Reading a minibinder interface on an Oxalobacteraceae hydrolase

A tryptophan on a surface loop is the landmark of this site on a hydrolase from Oxalobacteraceae. Beside it lie a helix bearing another tryptophan and a scattering of aliphatic and charged side chains. Every structure and outcome here is a computer prediction of the interface, with nothing measured at the bench.

The target, possibly one domain of the enzyme: MNNIQTADKVLYLDFDGVLHDDAVYWSPKRGIYIKTPGRTLFEWMPILDELLEPNADVKIILSTSWVRVKSFEFAKKHLSGTLQARVIGATYHRREMRGKGFELLPRGVQVWGDVVLRKPKSWFAIDNDDDAWTVWCRDKLVKTDDRFGLSDPAVQQAVRAMLEQL

The starting 75-residue binder: GGVRLQVKDGLLSMFAYDENPNFLRSHSAYLKYLDPDSREQLEEIAKEVLPDDEEMQKDLTEILKKVVRKYKKAQ

Modelled complex:
């Protein structure tokens, strides 16, 4: 039995297709980069900062594959200082999940699995991956478009609506 | 309600919860013995995990199909 840090209000946050374009690749020479011309990593992060600014009590759980593929600290350090201060954990826990098939689970299942263990009082998610957001949790997802993420005004309005209900 | 899934060493564990969420029951199955194209097999498993909710059974059945397919593809 391990204690998971929790909070009253939790946002499950993806990176690719949310904070920047989903066309994210890696090479030894370039590290992580976006292939789409004119796009840059985390270019939509200031939008999230602005949306969360009036909501100081909202904490963040990283639901990005960056945590599994690289590490929790690697993923976290790319966020703004204010967003980093909100981060309390991730859906992927290396100690318990490494090499055991976490990546076989659809995104909605990954997120819901964290929710039942962490037990936030209220929560929602921002993600472009809508796989298996089932009847018991689909209303908690703000679905983004792969190419526009948080830059889409309709998505921004949906996030505001979720924050007002949180 | 809902279902939390865990995979370890080819064993799929399914944990059902009520609305609070309180743990209700669990079931396990080895993925190598599951057939992603046998709706009957997967529906029987989903019914054992979620006996009282046909809509949730339907969602879980589709999840099981996807997980089993992905597992076998990686073998």
């Amino acid at each position: 039995m391990n204690n998971i840090q929790t909070a009253d209000k939790v946002l499950y946050l993806d990176f690719d297709g949310v904070l920047h374009d989903d066309a994210v690749y890696w090479s030894p020479k370039r590290g992580i980069y976006i292939k789409t011309p004119g796009r840059t990593l985390f270019e939509w992060m200031p939008i999230l900062d602005e949306l969360l600014e009036p909501n100081a009590d909202v904490k963040i759980i990283l639901s990005t594959s960056w945590v599994r593929v690289k590490s929790f600290e690697f993923a976290k350090k790319h966020l703004s200082g204010t967003l980093q201060a909100r981060v309390i954990g991730a859906t992927y826990h290396r100690r318990e999940m490494r090499g055991k098939g976490f990546e076989l689970l659809p995104r909605g299942v990954q997120v819901w699995g964290d929710v039942v263990l962490r037990k936030p009082k209220s929560w929602f998610a921002i993600d472009n991956d809508d796989d298996a957001w089932t009847v018991w949790c689909r209303d908690k997802l703000v679905k983004t478009d792969d190419r526009f993420g948080l830059s889409d005004p309709a998505v921004q309005q949906a996030v505001r609506a979720m924050l007002e209900q949180l | 309600g809902g279902v939390r899934l865990q995979v370890k060493d080819g064993l799929l564990s399914m944990f059902a919860y009520d609305e609070n969420p309180n743990f209700l029951r669990s079931h396990s199955a080895y993925l190598k013995y599951l057939d992603p194209d046998s709706r009957e097999q997967l529906e029987e498993i989903a019914k054992e995990v979620l006996p009282d909710d046909e809509e949730m059974q339907k969602d879980l059945t589709e999840i099981l199909k996807k997980v089993v397919r992905k597992y076998k593809k990686a073998q």

The binder meets the site mainly through its first strand and second helix. Each round makes swaps in the parent sequence, the best design up to that point, and is judged against it.

1. What happens when Y17L, in the binder's second strand, is paired with K70R, in its second helix? The modelled interface deteriorates sharply. Leu17 keeps the tyrosine's contact with target Val116 and adds Trp112. Arg70 shifts the lysine's hydrogen bond from the backbone of target Glu103 to that of Leu104, reaches Pro106 and forms a salt bridge with Asp131. However, binder Leu5, Pro21 and Ile63 each lose packing, which may outweigh the gains. Neither swap can be blamed alone.

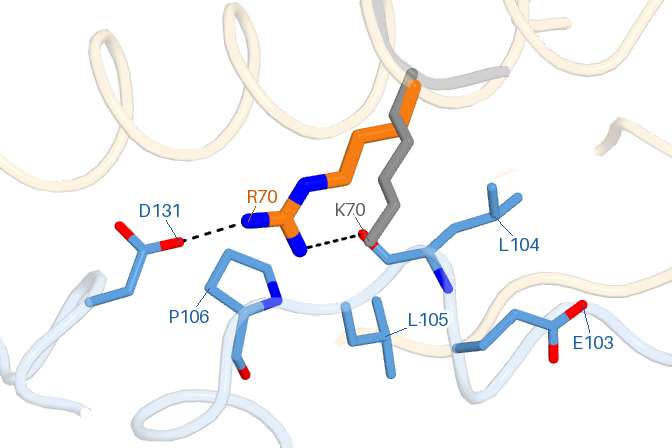
K70R near target Glu103, Leu104, Pro106 and Asp131, with the old side chain gray, the new one orange and target residues blue. Throughout, dashed lines are the polar contacts of just the one model drawn; the description keeps to bonds found in a majority of the models.

2. How does the first strand respond to V3W and V7F? The modelled interface deteriorates greatly, and the binder can no longer be placed with confidence. In the parent sequence, Val3 rests on target Trp136, and Val7 on Gly101 and Leu104. Valine is compact and well suited to strands, so one or both aromatic rings may be too bulky here.

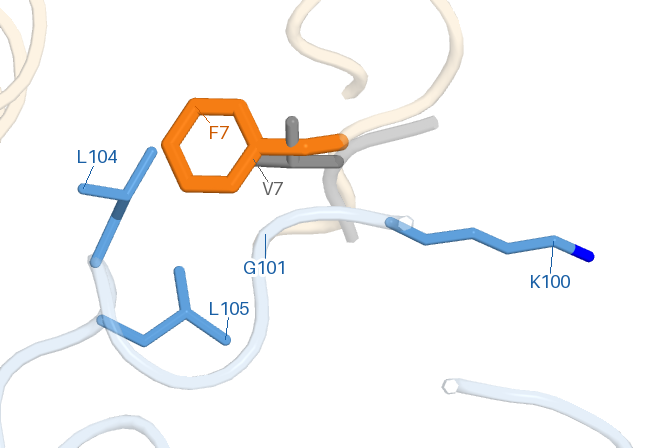
V7F with target Lys100, Gly101, Leu104 and Leu105.

3. What does K8N do, further along that strand? It improves the modelled interface. Binder Lys8 only grazes target Lys100, whereas Asn8 settles against it. A shorter, neutral side chain plausibly fits better and removes repulsion between like charges. K8N joins the parent sequence.

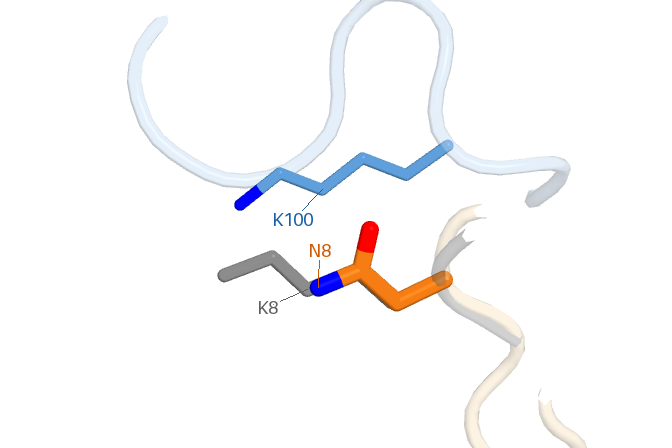
K8N beside target Lys100.

4. What comes of Y33D, in a binder loop, together with E54K, in the second helix? The modelled interface improves greatly, and both swaps are carried forward. Neither position touches the target consistently, before or after, and binder Ile63 even loses contact with target Trp136. The contacts do not explain the gain. An effect on the binder's own fold or charge distribution is possible, but neither swap can be credited separately.

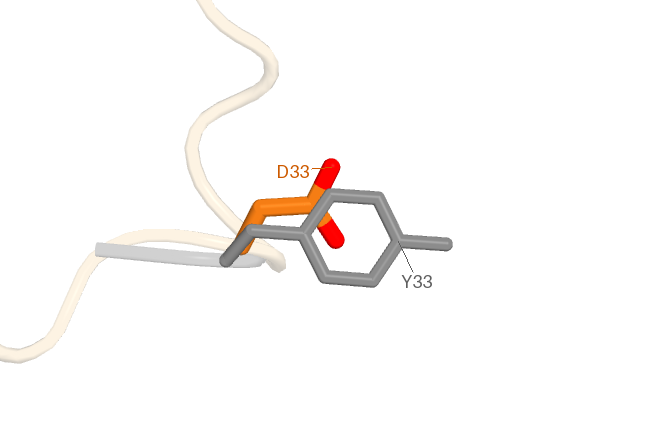
Y33D, with no target residue close enough to draw.

5. How do the first-strand swaps R4M and N8E fare? Together they make the modelled interface deteriorate sharply. Met4 lies on target Gly113, Val116 and Leu117 as the arginine does, and Glu8 adds a salt bridge to the packing against Lys100. Binder Ile63 regains target Trp136, while Pro21 leaves Val116. These changes hardly account for so large a loss, and an added salt bridge evidently guarantees nothing.

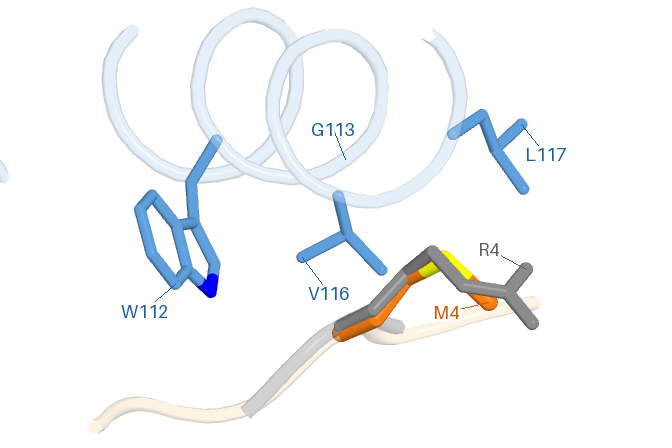
R4M against target Trp112, Gly113, Val116 and Leu117.

6. Does H27K, in the third strand, make a difference? The modelled interface is essentially unchanged, so the parent sequence stays. Neither histidine nor lysine makes lasting contact with the target, which is consistent with a position that tolerates a different polar side chain.

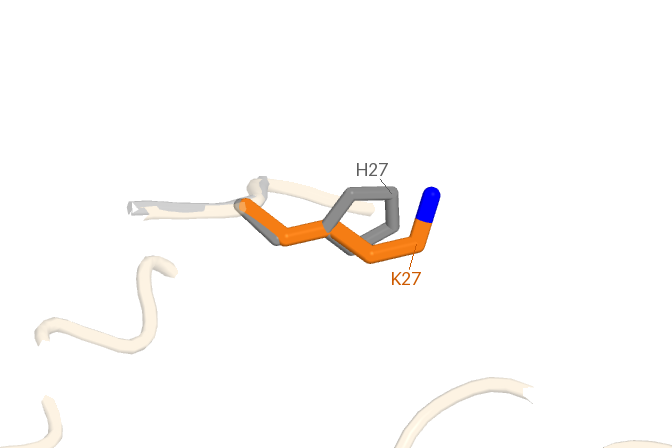
H27K, with no target residue within drawing range.

7. What follows from V3M alone? A steep deterioration of the modelled interface. Met3 still touches target Trp136 and adds a backbone hydrogen bond to Trp112, while binder Ile63 reaches target Pro106. Yet binder Arg4 and Pro21 both come away from target Val116. The longer side chain may displace the strand, a reading that also fits V3W in round 2.

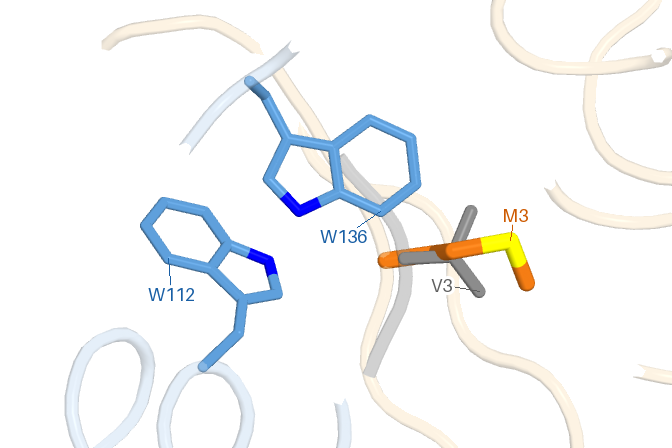
V3M with target Trp112 and Trp136.

8. What is the effect of Y17D? The modelled interface deteriorates. Binder Tyr17 now covers target Trp112 and Val116 in the parent sequence, but Asp17 merely brushes Trp112. A short, charged side chain is probably a poor substitute for a ring on this hydrophobic patch. Binder Leu5, Asn8 and Pro21 also lose packing, despite new contacts from Asp9 and Lys66.

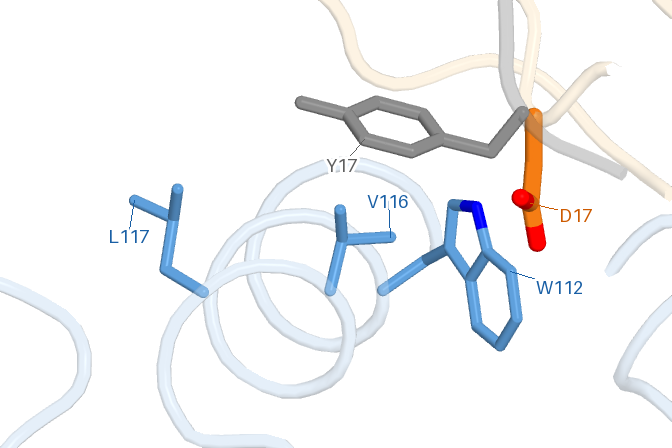
Y17D near target Trp112, Val116 and Leu117.

9. Where do G2M and R4M, near the start of the first strand, lead? The modelled interface deteriorates severely. Binder Gly2 only skims target Trp112 and Trp136; Met2 leans on Trp112, and Met4 keeps the arginine's partners. Binder Val3 gains a backbone hydrogen bond to target Trp112 but loses Trp136, and Leu5 and Pro21 lose packing too, suggesting a shifted strand. R4M is shared with round 5, though it is never tested alone.

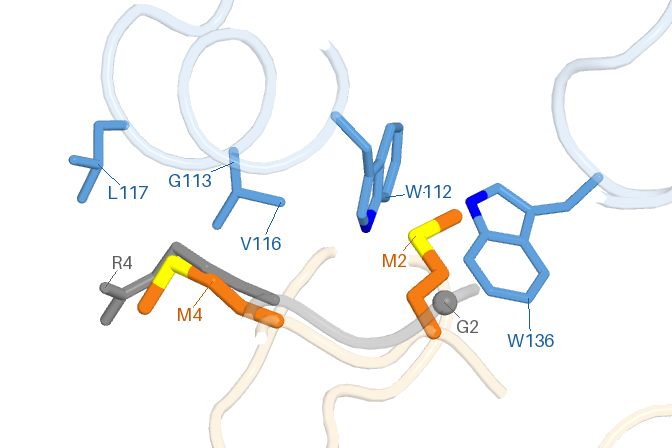
R4M and G2M with target Trp112, Gly113, Val116, Leu117 and Trp136.

10. What results from L5P in the first strand and K66G in the second helix? The modelled interface deteriorates by a wide margin. Pro5 keeps the leucine's contact with target Val109 but not Leu105, and Gly66 gives up the lysine's salt bridge with Asp131, although binder Ile63 gains target Pro106. Proline tends to disrupt strands and glycine to loosen helices, so either swap could harm the fold as well as the contacts.

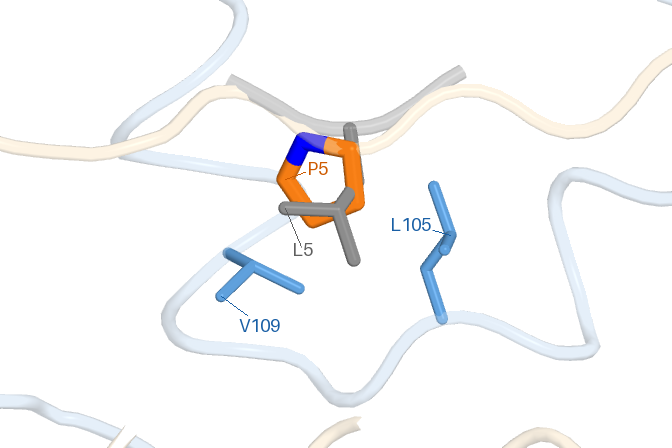
L5P facing target Leu105 and Val109.

11. How does the binder take L5I with the loop swap D9T? The modelled interface holds about level, and neither swap is kept. Ile5 preserves packing on target Leu105 and Val109, as might be expected of a similarly sized aliphatic residue. Where binder Asp9 hardly meets target Gly99 and Lys100, Thr9 forms a backbone-to-backbone hydrogen bond with Lys100. Binder Pro21 loses target Val116, so that contact seems dispensable here.

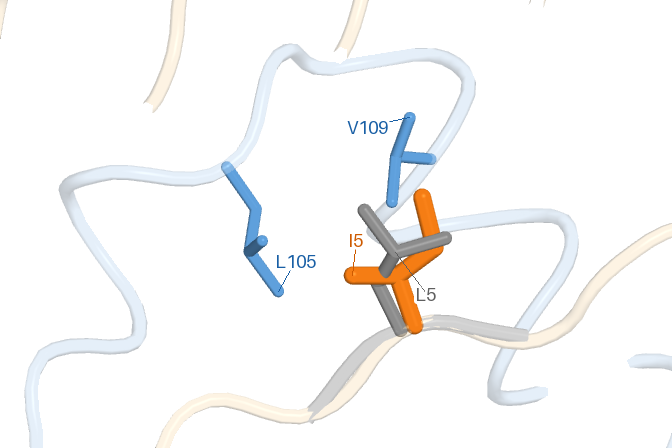
L5I facing target Leu105 and Val109.

12. What does D59L do in the second helix? It causes the modelled interface to deteriorate. Binder Asp59 sits against target Thr134, hydrogen-bonds to the backbone of Val135 and, in the parent sequence, forms a salt bridge with Arg138. Leucine cannot make those polar interactions and finds no stable contact. Binder Val3, Asn8 and Glu55 lose packing as well, while Ile63 gains some. The carboxylate appears to anchor the helix to this target loop.

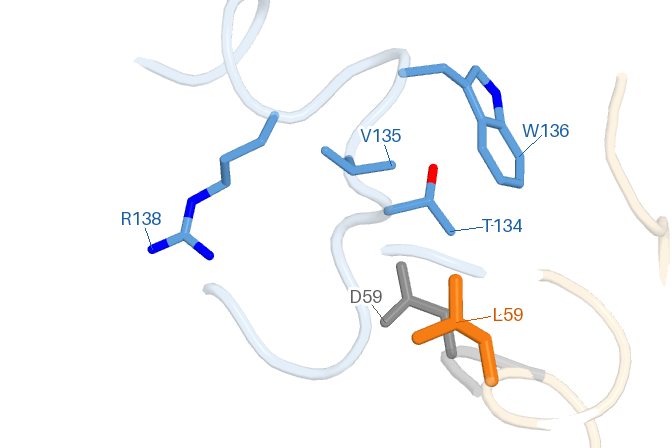
D59L near target Thr134, Val135, Trp136 and Arg138.

13. And what of E55S, one helical turn away? The modelled interface neither clearly improves nor deteriorates, and the parent sequence stands. Binder Glu55 rests on target Val135, which the shorter serine scarcely reaches. That contact seems to contribute little.

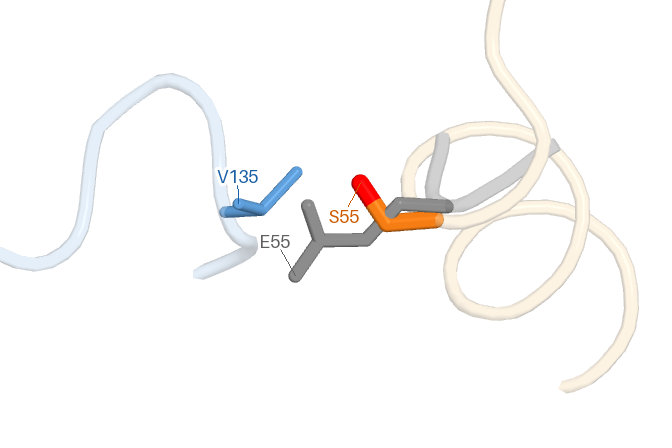
E55S beside target Val135.

14. What happens with N8W and D9S, where the first strand runs into a loop? The modelled interface deteriorates drastically, leaving no reliable binding arrangement. In the parent sequence, Asn8 lies against target Lys100 and Asp9 is at the fringe of the site. Tryptophan may be too large for this spot, but its effect cannot be separated from the serine's.

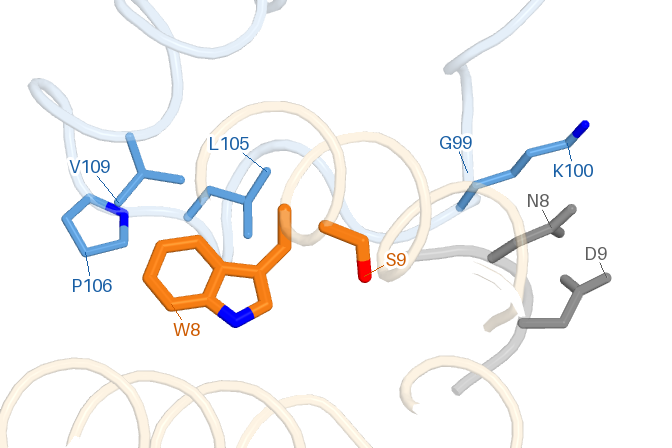
N8W and D9S laid onto the earlier design's pose, near target Gly99, Lys100, Leu105, Pro106 and Val109.

15. What do G2F and Y17I bring to the first and second strands? The modelled interface deteriorates heavily. Phe2 presses on both target tryptophans, which glycine only skims, while Ile17 keeps the tyrosine's contact with Val116 but loses Trp112. Binder Val3, Asp9 and Lys66 gain contacts, yet Val3 leaves target Trp136, Leu5 leaves Leu105 and Asn8 leaves Lys100. As in round 9, bulk at position 2 may unseat the strand, though Y17I could share responsibility.

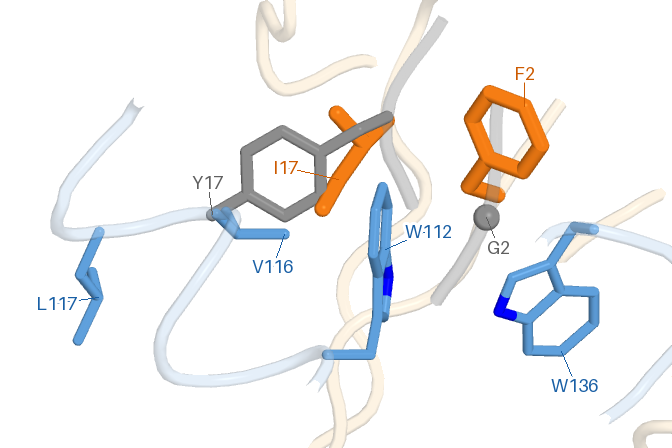
Y17I and G2F with target Trp112, Val116, Leu117 and Trp136.

The best design overall is the one from round 4, carrying K8N, Y33D and E54K. Its modelled interface improves greatly on the starting one and is predicted with confidence.

Its sequence: GGVRLQVNDGLLSMFAYDENPNFLRSHSAYLKDLDPDSREQLEEIAKEVLPDDKEMQKDLTEILKKVVRKYKKAQ

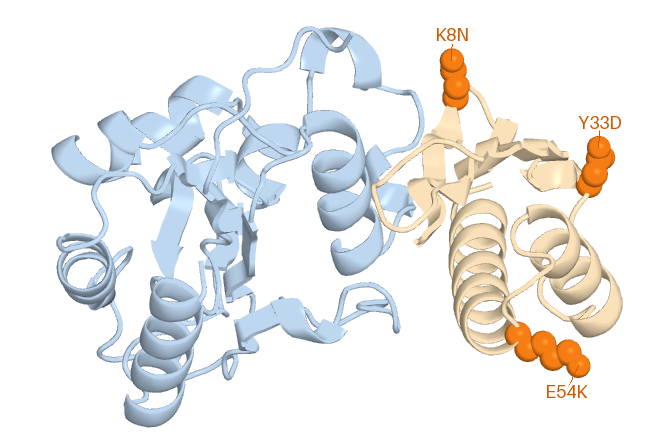
The whole final complex, with the target pale blue, the binder pale orange and side chains that differ from the start as orange spheres.

What does this target want from a binder? Along the first strand, the predictions favor compact hydrophobic residues: Val3 on target Trp136, leucine or isoleucine at position 5 on Leu105 and Val109, and Val7 on Gly101. They prefer neutral Asn8 to lysine beside target Lys100, and the ring of binder Tyr17 to aspartate over Trp112 and Val116. Binder Gly2 and Arg4 are best retained, though their replacements are only tested in pairs.

On the second helix, the predictions favor the carboxylate of Asp59, facing the target's Val135 backbone and Arg138. The best design also places hydrophobic Met56, Ile63 and Tyr71 against target Trp136, Val109 and Leu104 respectively, with binder Lys66 pairing with target Asp131 and Lys70 bonding to the Glu103 backbone. None of these is tested singly. Asp33 and Lys54 are favored as a pair despite lying off the interface, while binder positions 27 and 55 appear tolerant.

The predictions argue against enlarging first-strand side chains, removing the charge at position 59, and combining a strand proline with a helix glycine. A new contact is also no reason in itself to keep a swap, since it often comes with lost packing elsewhere.